The starting design was a 64-residue minibinder that rested two helices against its target, a DUF3761 domain-containing protein from Solirubrobacterales. All the structures and outcomes described here were computed, and none was measured.

Target sequence: MSHRLPLGLLAAAIGGLSLVPASASAATCSLSADDKYHKANNAKPTYTRSLKATGGASCATAKKMIGAYYKCRVSGGKGKKGRCSKKVLGYSCSEKRSNVIATQFDATATCRKGKARIVTAYTQFT

Starting binder: SREAEHKRGLSLMRRLLRKYGVPEDKIQNSVFQVRFELMDKGLNAAAPDEVIEEAVEEYLRKQQ

This is the structural model for those sequences.
């Protein structure tokens, strides 16, 4: 009686292709207000601008890295300008600072563990 | 300089917040919130005065 044929198959194929953009953007982690802004407890940088997780790193682990990496930076006795020289959650981290003035700096940190990679951009008021 | 422009922007924020009746003991937190809103837009306290003014006004609209 009826044809359910070619249009349905084309729509299915198009539907499969639309998953690729979501997979390509999975590297960027969504940041809530609680992720972005520090709290009075001084447990994270003043402002986290962005967070990416690739190579098998999860965004849940990347969000834990925000605080853990901050703790590494400030625990060495140099305060909020301190740098991390130890592994953090098993990752080796490095950063580049920019826009440095007396009262704040911007930084982009890259943390790696095997193929896993976490990249975060933040601002620290000092 | 970048530092001087930041100071100008921060001073402007405080002046406007006081003008609009924000209590002195809330000024520092209000300035932080305005700065966070600017940073969400890729800006900072060195932004032009018009941008700072708009950010303060938007913040105050949210406070009721």

On the binder's first helix, Arg2 and His6 lay against a target loop, at Asn99 and Ile101 respectively. On the second, Phe32, Arg35, Phe36 and Met39 gathered around the target's Phe125, with Arg35 also hydrogen-bonded to its Gln104. The binder's Asp40 met the target's Lys36, Tyr37 and Tyr47.

The first variant was Glu3Trp + Phe36His. Glu3 had grazed the target's Ile101 and Ala102, while Phe36 had packed against its Tyr37, Thr46 and Phe125. The variant was predicted to associate far less readily than the starting design, and it found no reliable pose. A polar imidazole may suit that aromatic patch poorly, but the two mutations could not be judged separately.

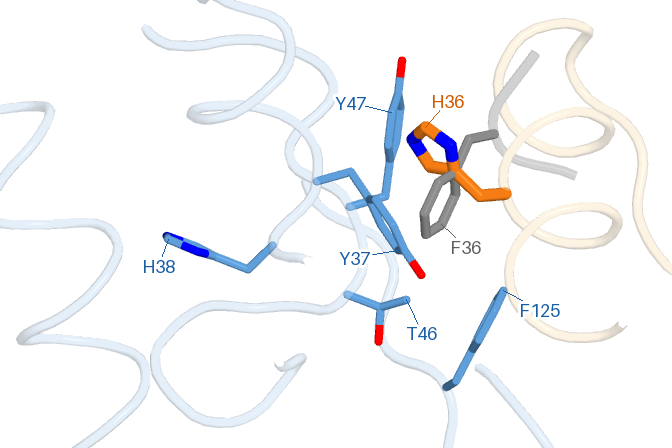
Phe36His beside the target's Tyr37, Thr46, Tyr47 and Phe125, with the old side chain gray, the new one orange and target residues blue. In every panel, a dashed line is a polar contact in that particular model; the text follows the consensus of the predictions, so the two can differ.

Arg2Gln + His6Glu replaced the residues lying against the target's Asn99 and Ile101. The effect was a sharp drop in predicted binding, again without a dependable pose. Both mutations made the helix more negative, which may have mattered against a lysine-rich target.

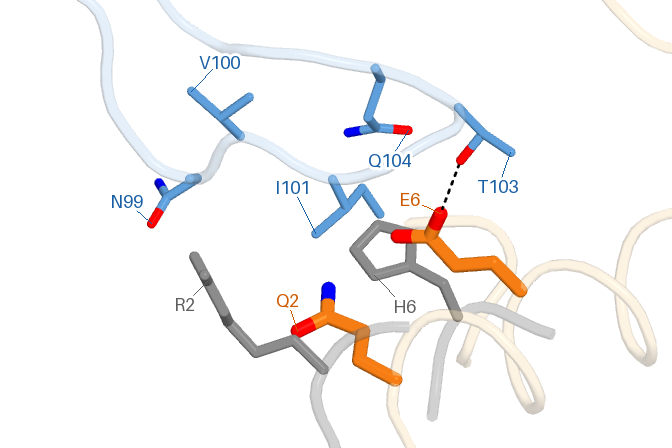
Arg2Gln + His6Glu with the target's Asn99, Ile101 and Gln104.

His6Glu then came alone, replacing the ring that touched the target's Ile101. Predicted affinity worsened, though less than with the pair, suggesting that Arg2Gln had added to that loss. Glu6 only brushed the target's Ile101 and Gln104, and Arg2 lost its contact with Asn99. A carboxylate was probably a poor neighbour for the hydrophobic isoleucine.

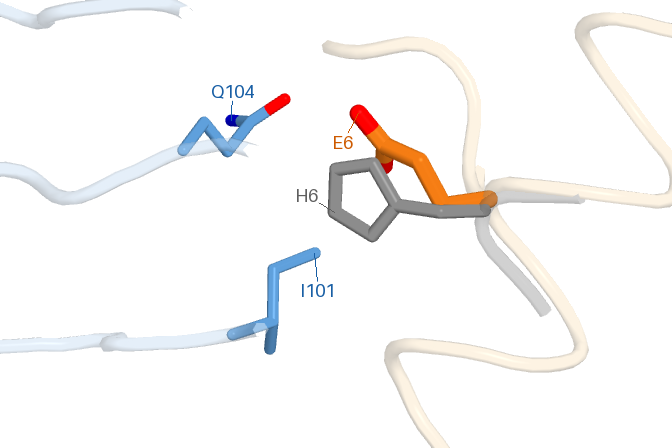
His6Glu with the target's Ile101 and Gln104.

Ser11Ala + Gln28Glu changed one residue in each helix, neither in steady contact with the target. The pair was expected to strengthen binding and became the current lead. The new residues made no steady contact either, but the target's Lys39 gained a hydrogen bond from the binder's Asn29 and packing from its Phe32 and Phe36. Alanine may have stabilised the helix, or glutamate may have complemented the target's positive charge, but neither was tested alone.

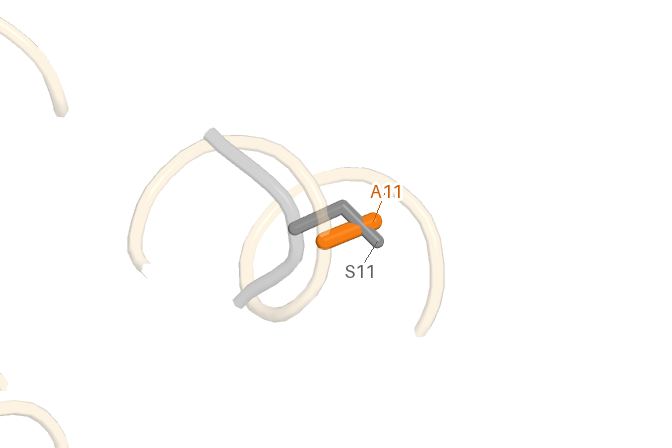
Ser11Ala, with no target residue close enough to be drawn.

Asn29Val removed the side chain that now hydrogen-bonded to and packed against the target's Lys39. The model expected binding to fall. Val29 made no steady contact, the binder's Phe32 and Phe36 both left that lysine, and Phe36 also lost touch with the target's Tyr47. Valine's β-branch is unfavourable in helices and may have disturbed these neighbours.

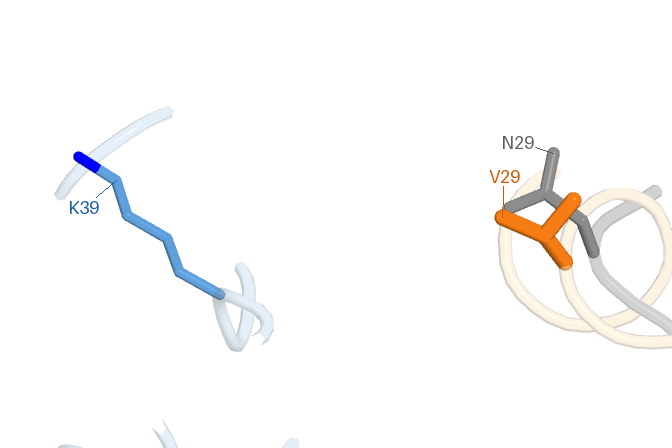
Asn29Val with the target's Lys39.

Phe32Leu trimmed a second-helix residue that packed on the target's Lys39 and Phe125. Predicted binding improved, and this variant became the current lead. Leucine kept both partners, so the contacts did not explain the gain. Perhaps a smaller hydrophobic side chain fitted the space more comfortably.

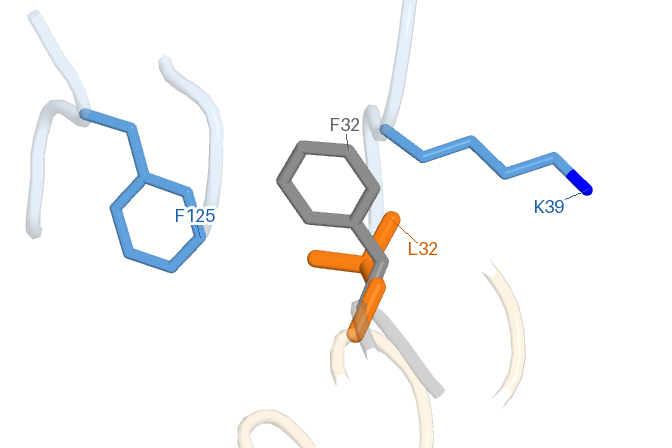
Phe32Leu with the target's Lys39 and Phe125.

Asp40Val replaced a residue that formed a salt bridge with the target's Lys36 and hydrogen bonds with its Tyr37 and Tyr47. The variant was predicted to associate much less readily than the current lead. Val40 merely packed on Tyr47, which lost its contact with the binder's Phe36 and its backbone hydrogen bond with Met39. New contacts elsewhere, to the target's Thr46 and Thr103, did not compensate. The aspartate's polar network seemed to hold this end of the helix in place.

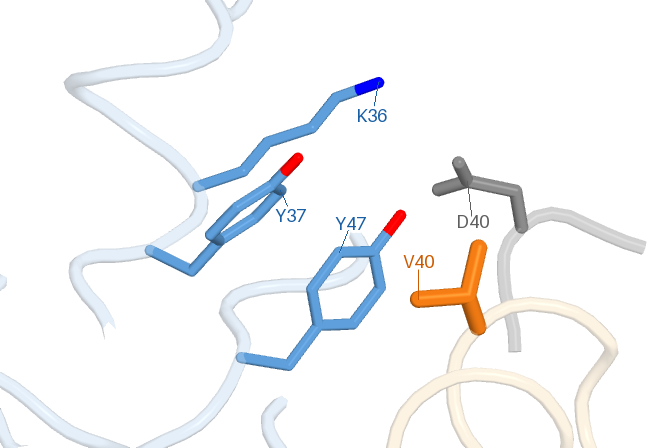
Asp40Val with the target's Lys36, Tyr37 and Tyr47.

Gln33Met altered a second-helix position with no steady target contact. It left predicted binding essentially as it was, and the current lead stayed. Met33 just reached the target's Lys39, probably burying too little surface to matter.

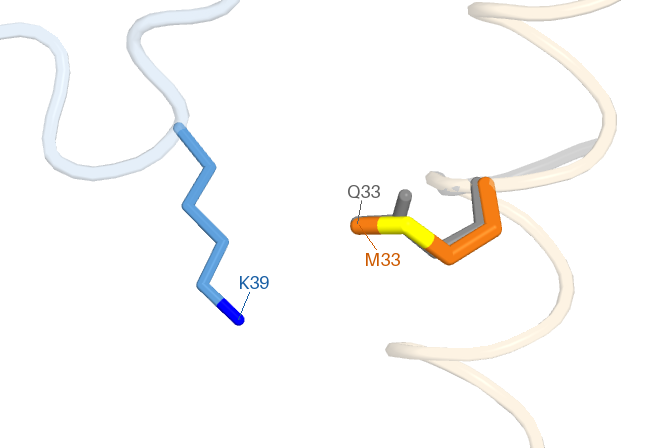
Gln33Met with the target's Lys39.

In Leu32Gln + Ala45Pro, the leucine had packed on the target's Lys39 and Phe125, while the alanine sat in a binder loop without steady contact. Computed affinity worsened. Gln32 traded its packing for a hydrogen bond to the target's His38, and Pro45 stayed clear of the target. Losing hydrophobic contact was a plausible cause, although proline could also have strained the loop.

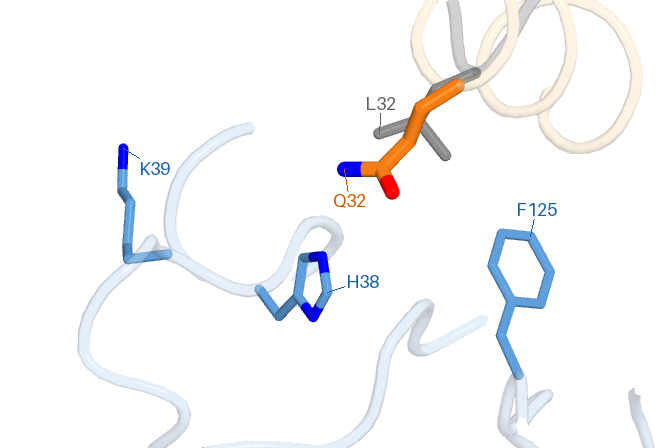
Leu32Gln with the target's His38, Lys39 and Phe125.

Phe36Asp replaced the ring that, in the current lead, packed against the target's Tyr37, Thr46 and Tyr47. The prediction was much weaker binding, with no credible pose. Aspartate would cover little of that surface and be costly to bury between tyrosines.

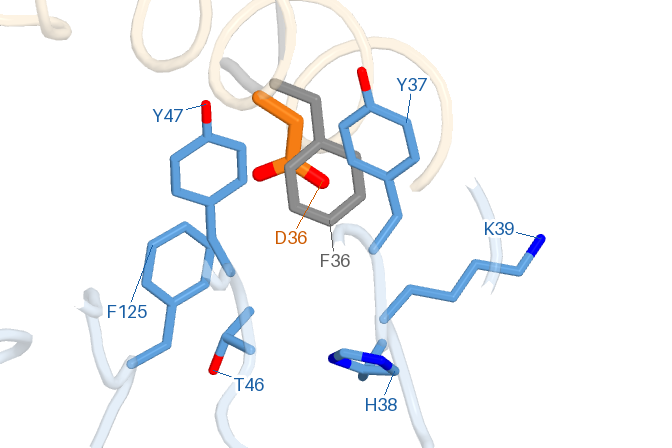
Phe36Asp laid onto the earlier design's pose, with the target's Tyr37, Thr46, Tyr47 and Phe125.

Met39Val shortened a binder residue that packed on the target's Tyr47, Thr123 and Phe125 and made a backbone hydrogen bond with Tyr47. The model expected binding to fall steeply and could not place the binder with confidence. Valine is hydrophobic too, but it probably lacked the length and flexibility to reach across these strand residues.

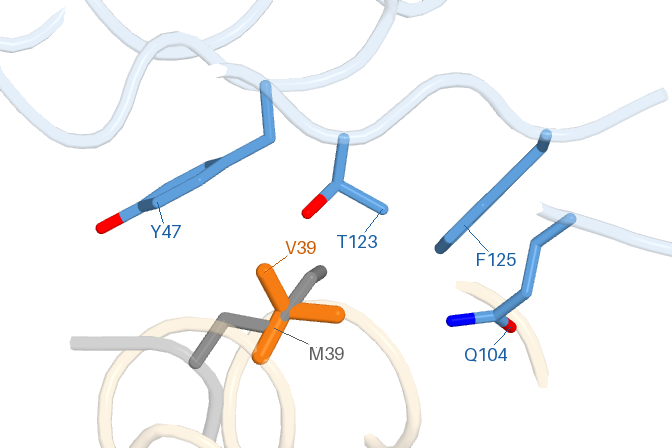
Met39Val with the target's Tyr47, Thr123 and Phe125.

Phe36Ile put an aliphatic side chain where the ring had met the target's Tyr37, Thr46 and Tyr47. Predicted binding worsened greatly. Ile36 still touched both tyrosines but not Thr46, and although the binder's Asp40 gained packing on Tyr47, the backbone hydrogen bond from its Met39 disappeared. Hydrophobicity alone was apparently not enough, and the site seemed to need a broad, flat, nonpolar ring.

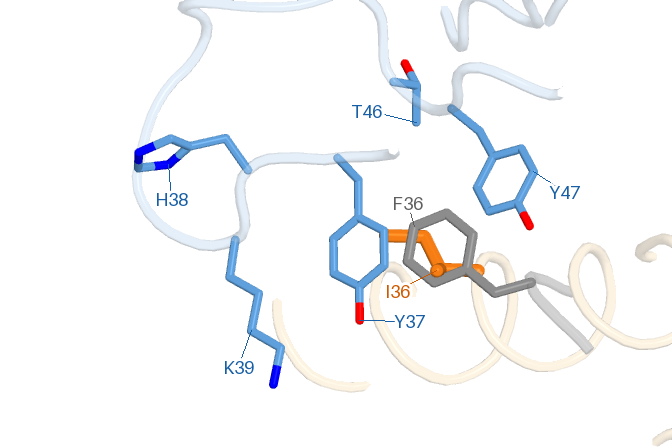
Phe36Ile with the target's Tyr37, Thr46 and Tyr47.

Glu3Asn changed a first-helix residue that by now packed on the target's Ile101 and hydrogen-bonded to the backbone of Ala102. The variant was predicted to associate about as readily as the current lead and was not kept. Asn3 only skimmed the target's Ile101, Ala102 and Thr103, while Arg2 regained its contact with Asn99. The glutamate's hydrogen bond seemed to be worth little.

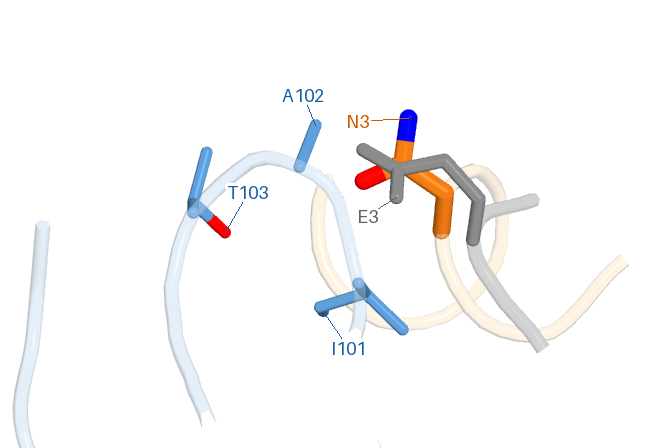
Glu3Asn with the target's Ile101, Ala102 and Thr103.

Leu32Trp enlarged the side chain lying against the target's Lys39 and Phe125. This reduced predicted binding. Trp32 kept Phe125 but exchanged Lys39 for the target's Thr46. Together with leucine's advantage over phenylalanine, this suggested limited room for bulk here.

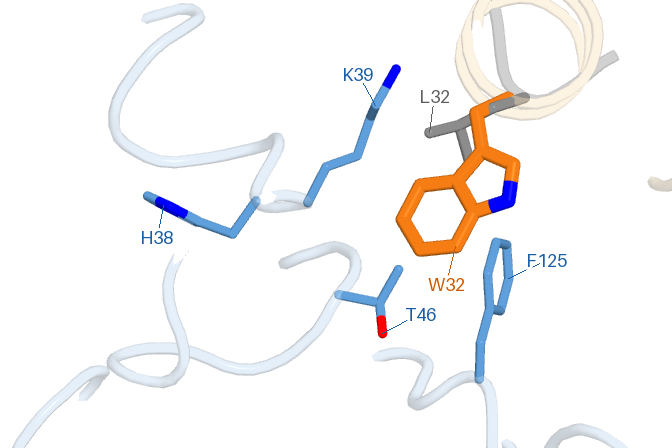
Leu32Trp with the target's Lys39, Thr46 and Phe125.

His6Leu replaced the imidazole resting on the target's Ile101. Modelled affinity was roughly maintained, and the current lead stood. Leu6 made only glancing contact with the target's Ile101 and Gln104, much as glutamate had. The earlier penalty at this position therefore probably owed more to charge than to lost packing.

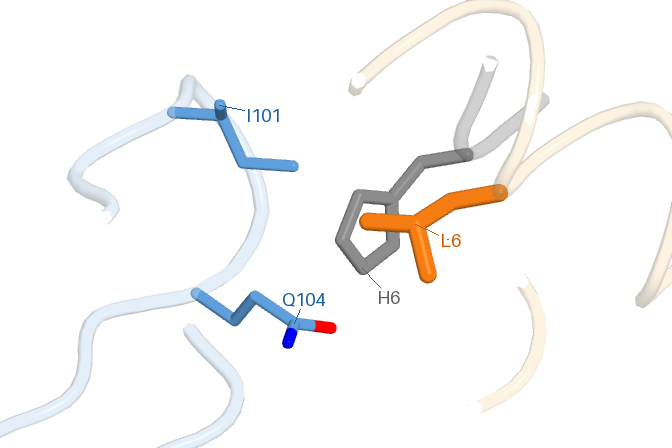
His6Leu with the target's Ile101 and Gln104.

Asn29Tyr swapped out the hydrogen-bonding partner of the target's Lys39. Binding was expected to be about unchanged, and the mutation was not carried forward. Tyr29 had no steady target contact, so the hydrogen bond looked dispensable. That fitted the idea that valine's shape had been the trouble earlier.

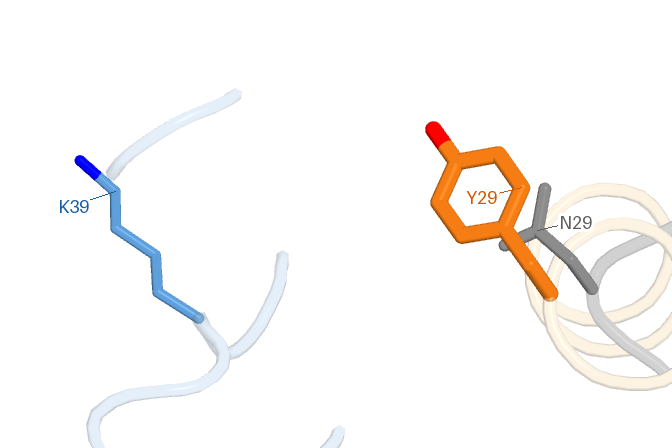
Asn29Tyr with the target's Lys39.

Asp40His put a ring in place of the carboxylate linking the target's Lys36, Tyr37 and Tyr47. The model expected a large fall in binding, and the pose shifted. His40 hydrogen-bonded to Tyr37 and packed on both tyrosines, but the salt bridge was gone. The binder's His6 and Arg35 picked up the target's Thr103, while Arg35 left Gln104, Phe36 left Tyr47 and Met39 lost its backbone hydrogen bond. A bulkier, largely neutral residue apparently could not hold the original arrangement.

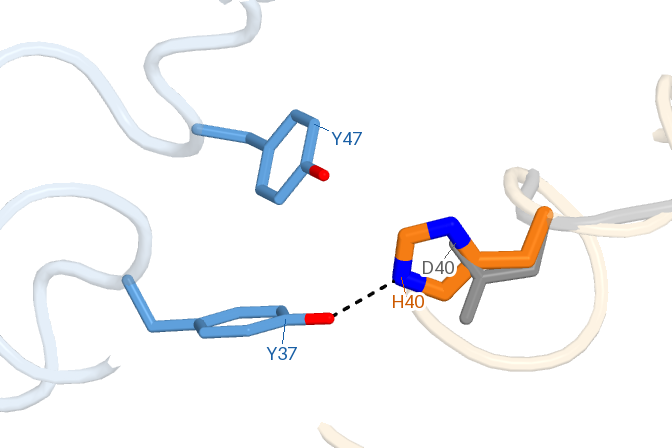
Asp40His with the target's Tyr37 and Tyr47, the old binder laid onto the new pose.

Asp40Glu lengthened that same link to the target's Lys36, Tyr37 and Tyr47 by one methylene. Predicted binding worsened sharply. Glu40 retained the salt bridge and the side-chain hydrogen bonds, yet the backbone hydrogen bonds from binder positions 39 and 40 to Tyr47 were both lost, as with valine and histidine. Charge alone did not suffice, and aspartate's short reach probably let the binder's backbone sit close to that tyrosine.

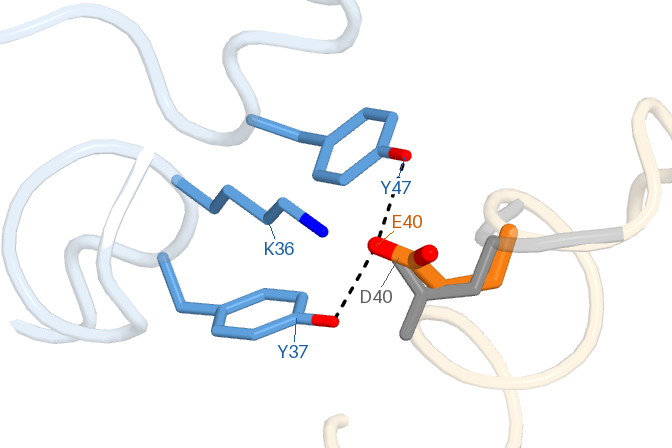
Asp40Glu with the target's Lys36, Tyr37 and Tyr47.

Glu3Phe replaced the residue that touched the target's Ile101 and the backbone of Ala102. This variant was predicted to associate more readily than the current lead and took its place. Phe3 packed on the target's Ile101, Ala102 and Thr103. Since removing the charge with asparagine had changed little, the gain probably came from covering this largely nonpolar loop with a ring.

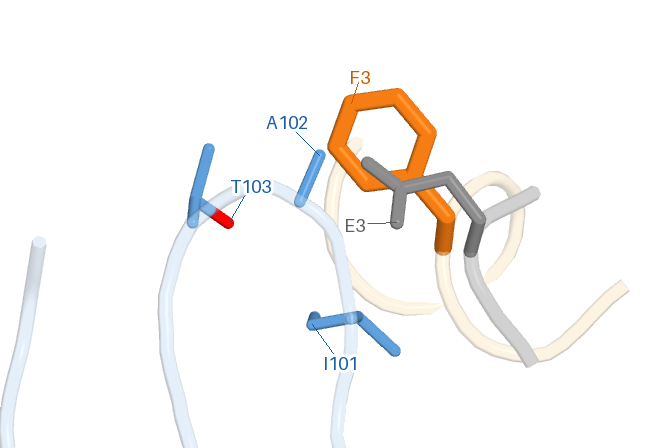
Glu3Phe with the target's Ile101, Ala102 and Thr103.

The best design overall carried Glu3Phe + Ser11Ala + Gln28Glu + Phe32Leu. Its interface was modelled with confidence, and it was predicted to bind far better than the starting design.

Final binder: SRFAEHKRGLALMRRLLRKYGVPEDKIENSVLQVRFELMDKGLNAAAPDEVIEEAVEEYLRKQQ

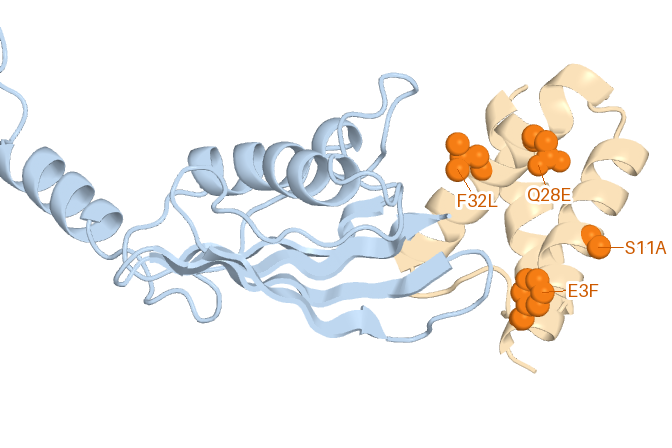
The final complex, with the target pale blue, the binder pale orange and the side chains that differ from the start as orange spheres.

The predictions favoured a binder anchored by three second-helix residues: Phe36 as a nonpolar ring against the target's Tyr37, Thr46 and Tyr47, Met39 as a long hydrophobic chain across its Tyr47, Thr123 and Phe125, and Asp40 as a short carboxylate joining its Lys36 to both tyrosines. Even conservative replacements at these positions carried large predicted costs, and those that still gave a pose all lost the backbone hydrogen bond between the binder's Met39 and the target's Tyr47. The binder's Arg35 also bridged the target's Gln104 and Phe125, but was never varied.

Around that core, the predictions preferred a medium-sized hydrophobic residue at binder position 32 against the target's Phe125, and phenylalanine at position 3 over the target's loop from Ile101 to Thr103. They also favoured Ala11 and Glu28 as a pair and supported keeping Arg2 near the target's Asn99. Binder positions 6, 29 and 33 allowed some freedom, but the model argued against an acid at 6, valine at 29 and a bulky ring at 32.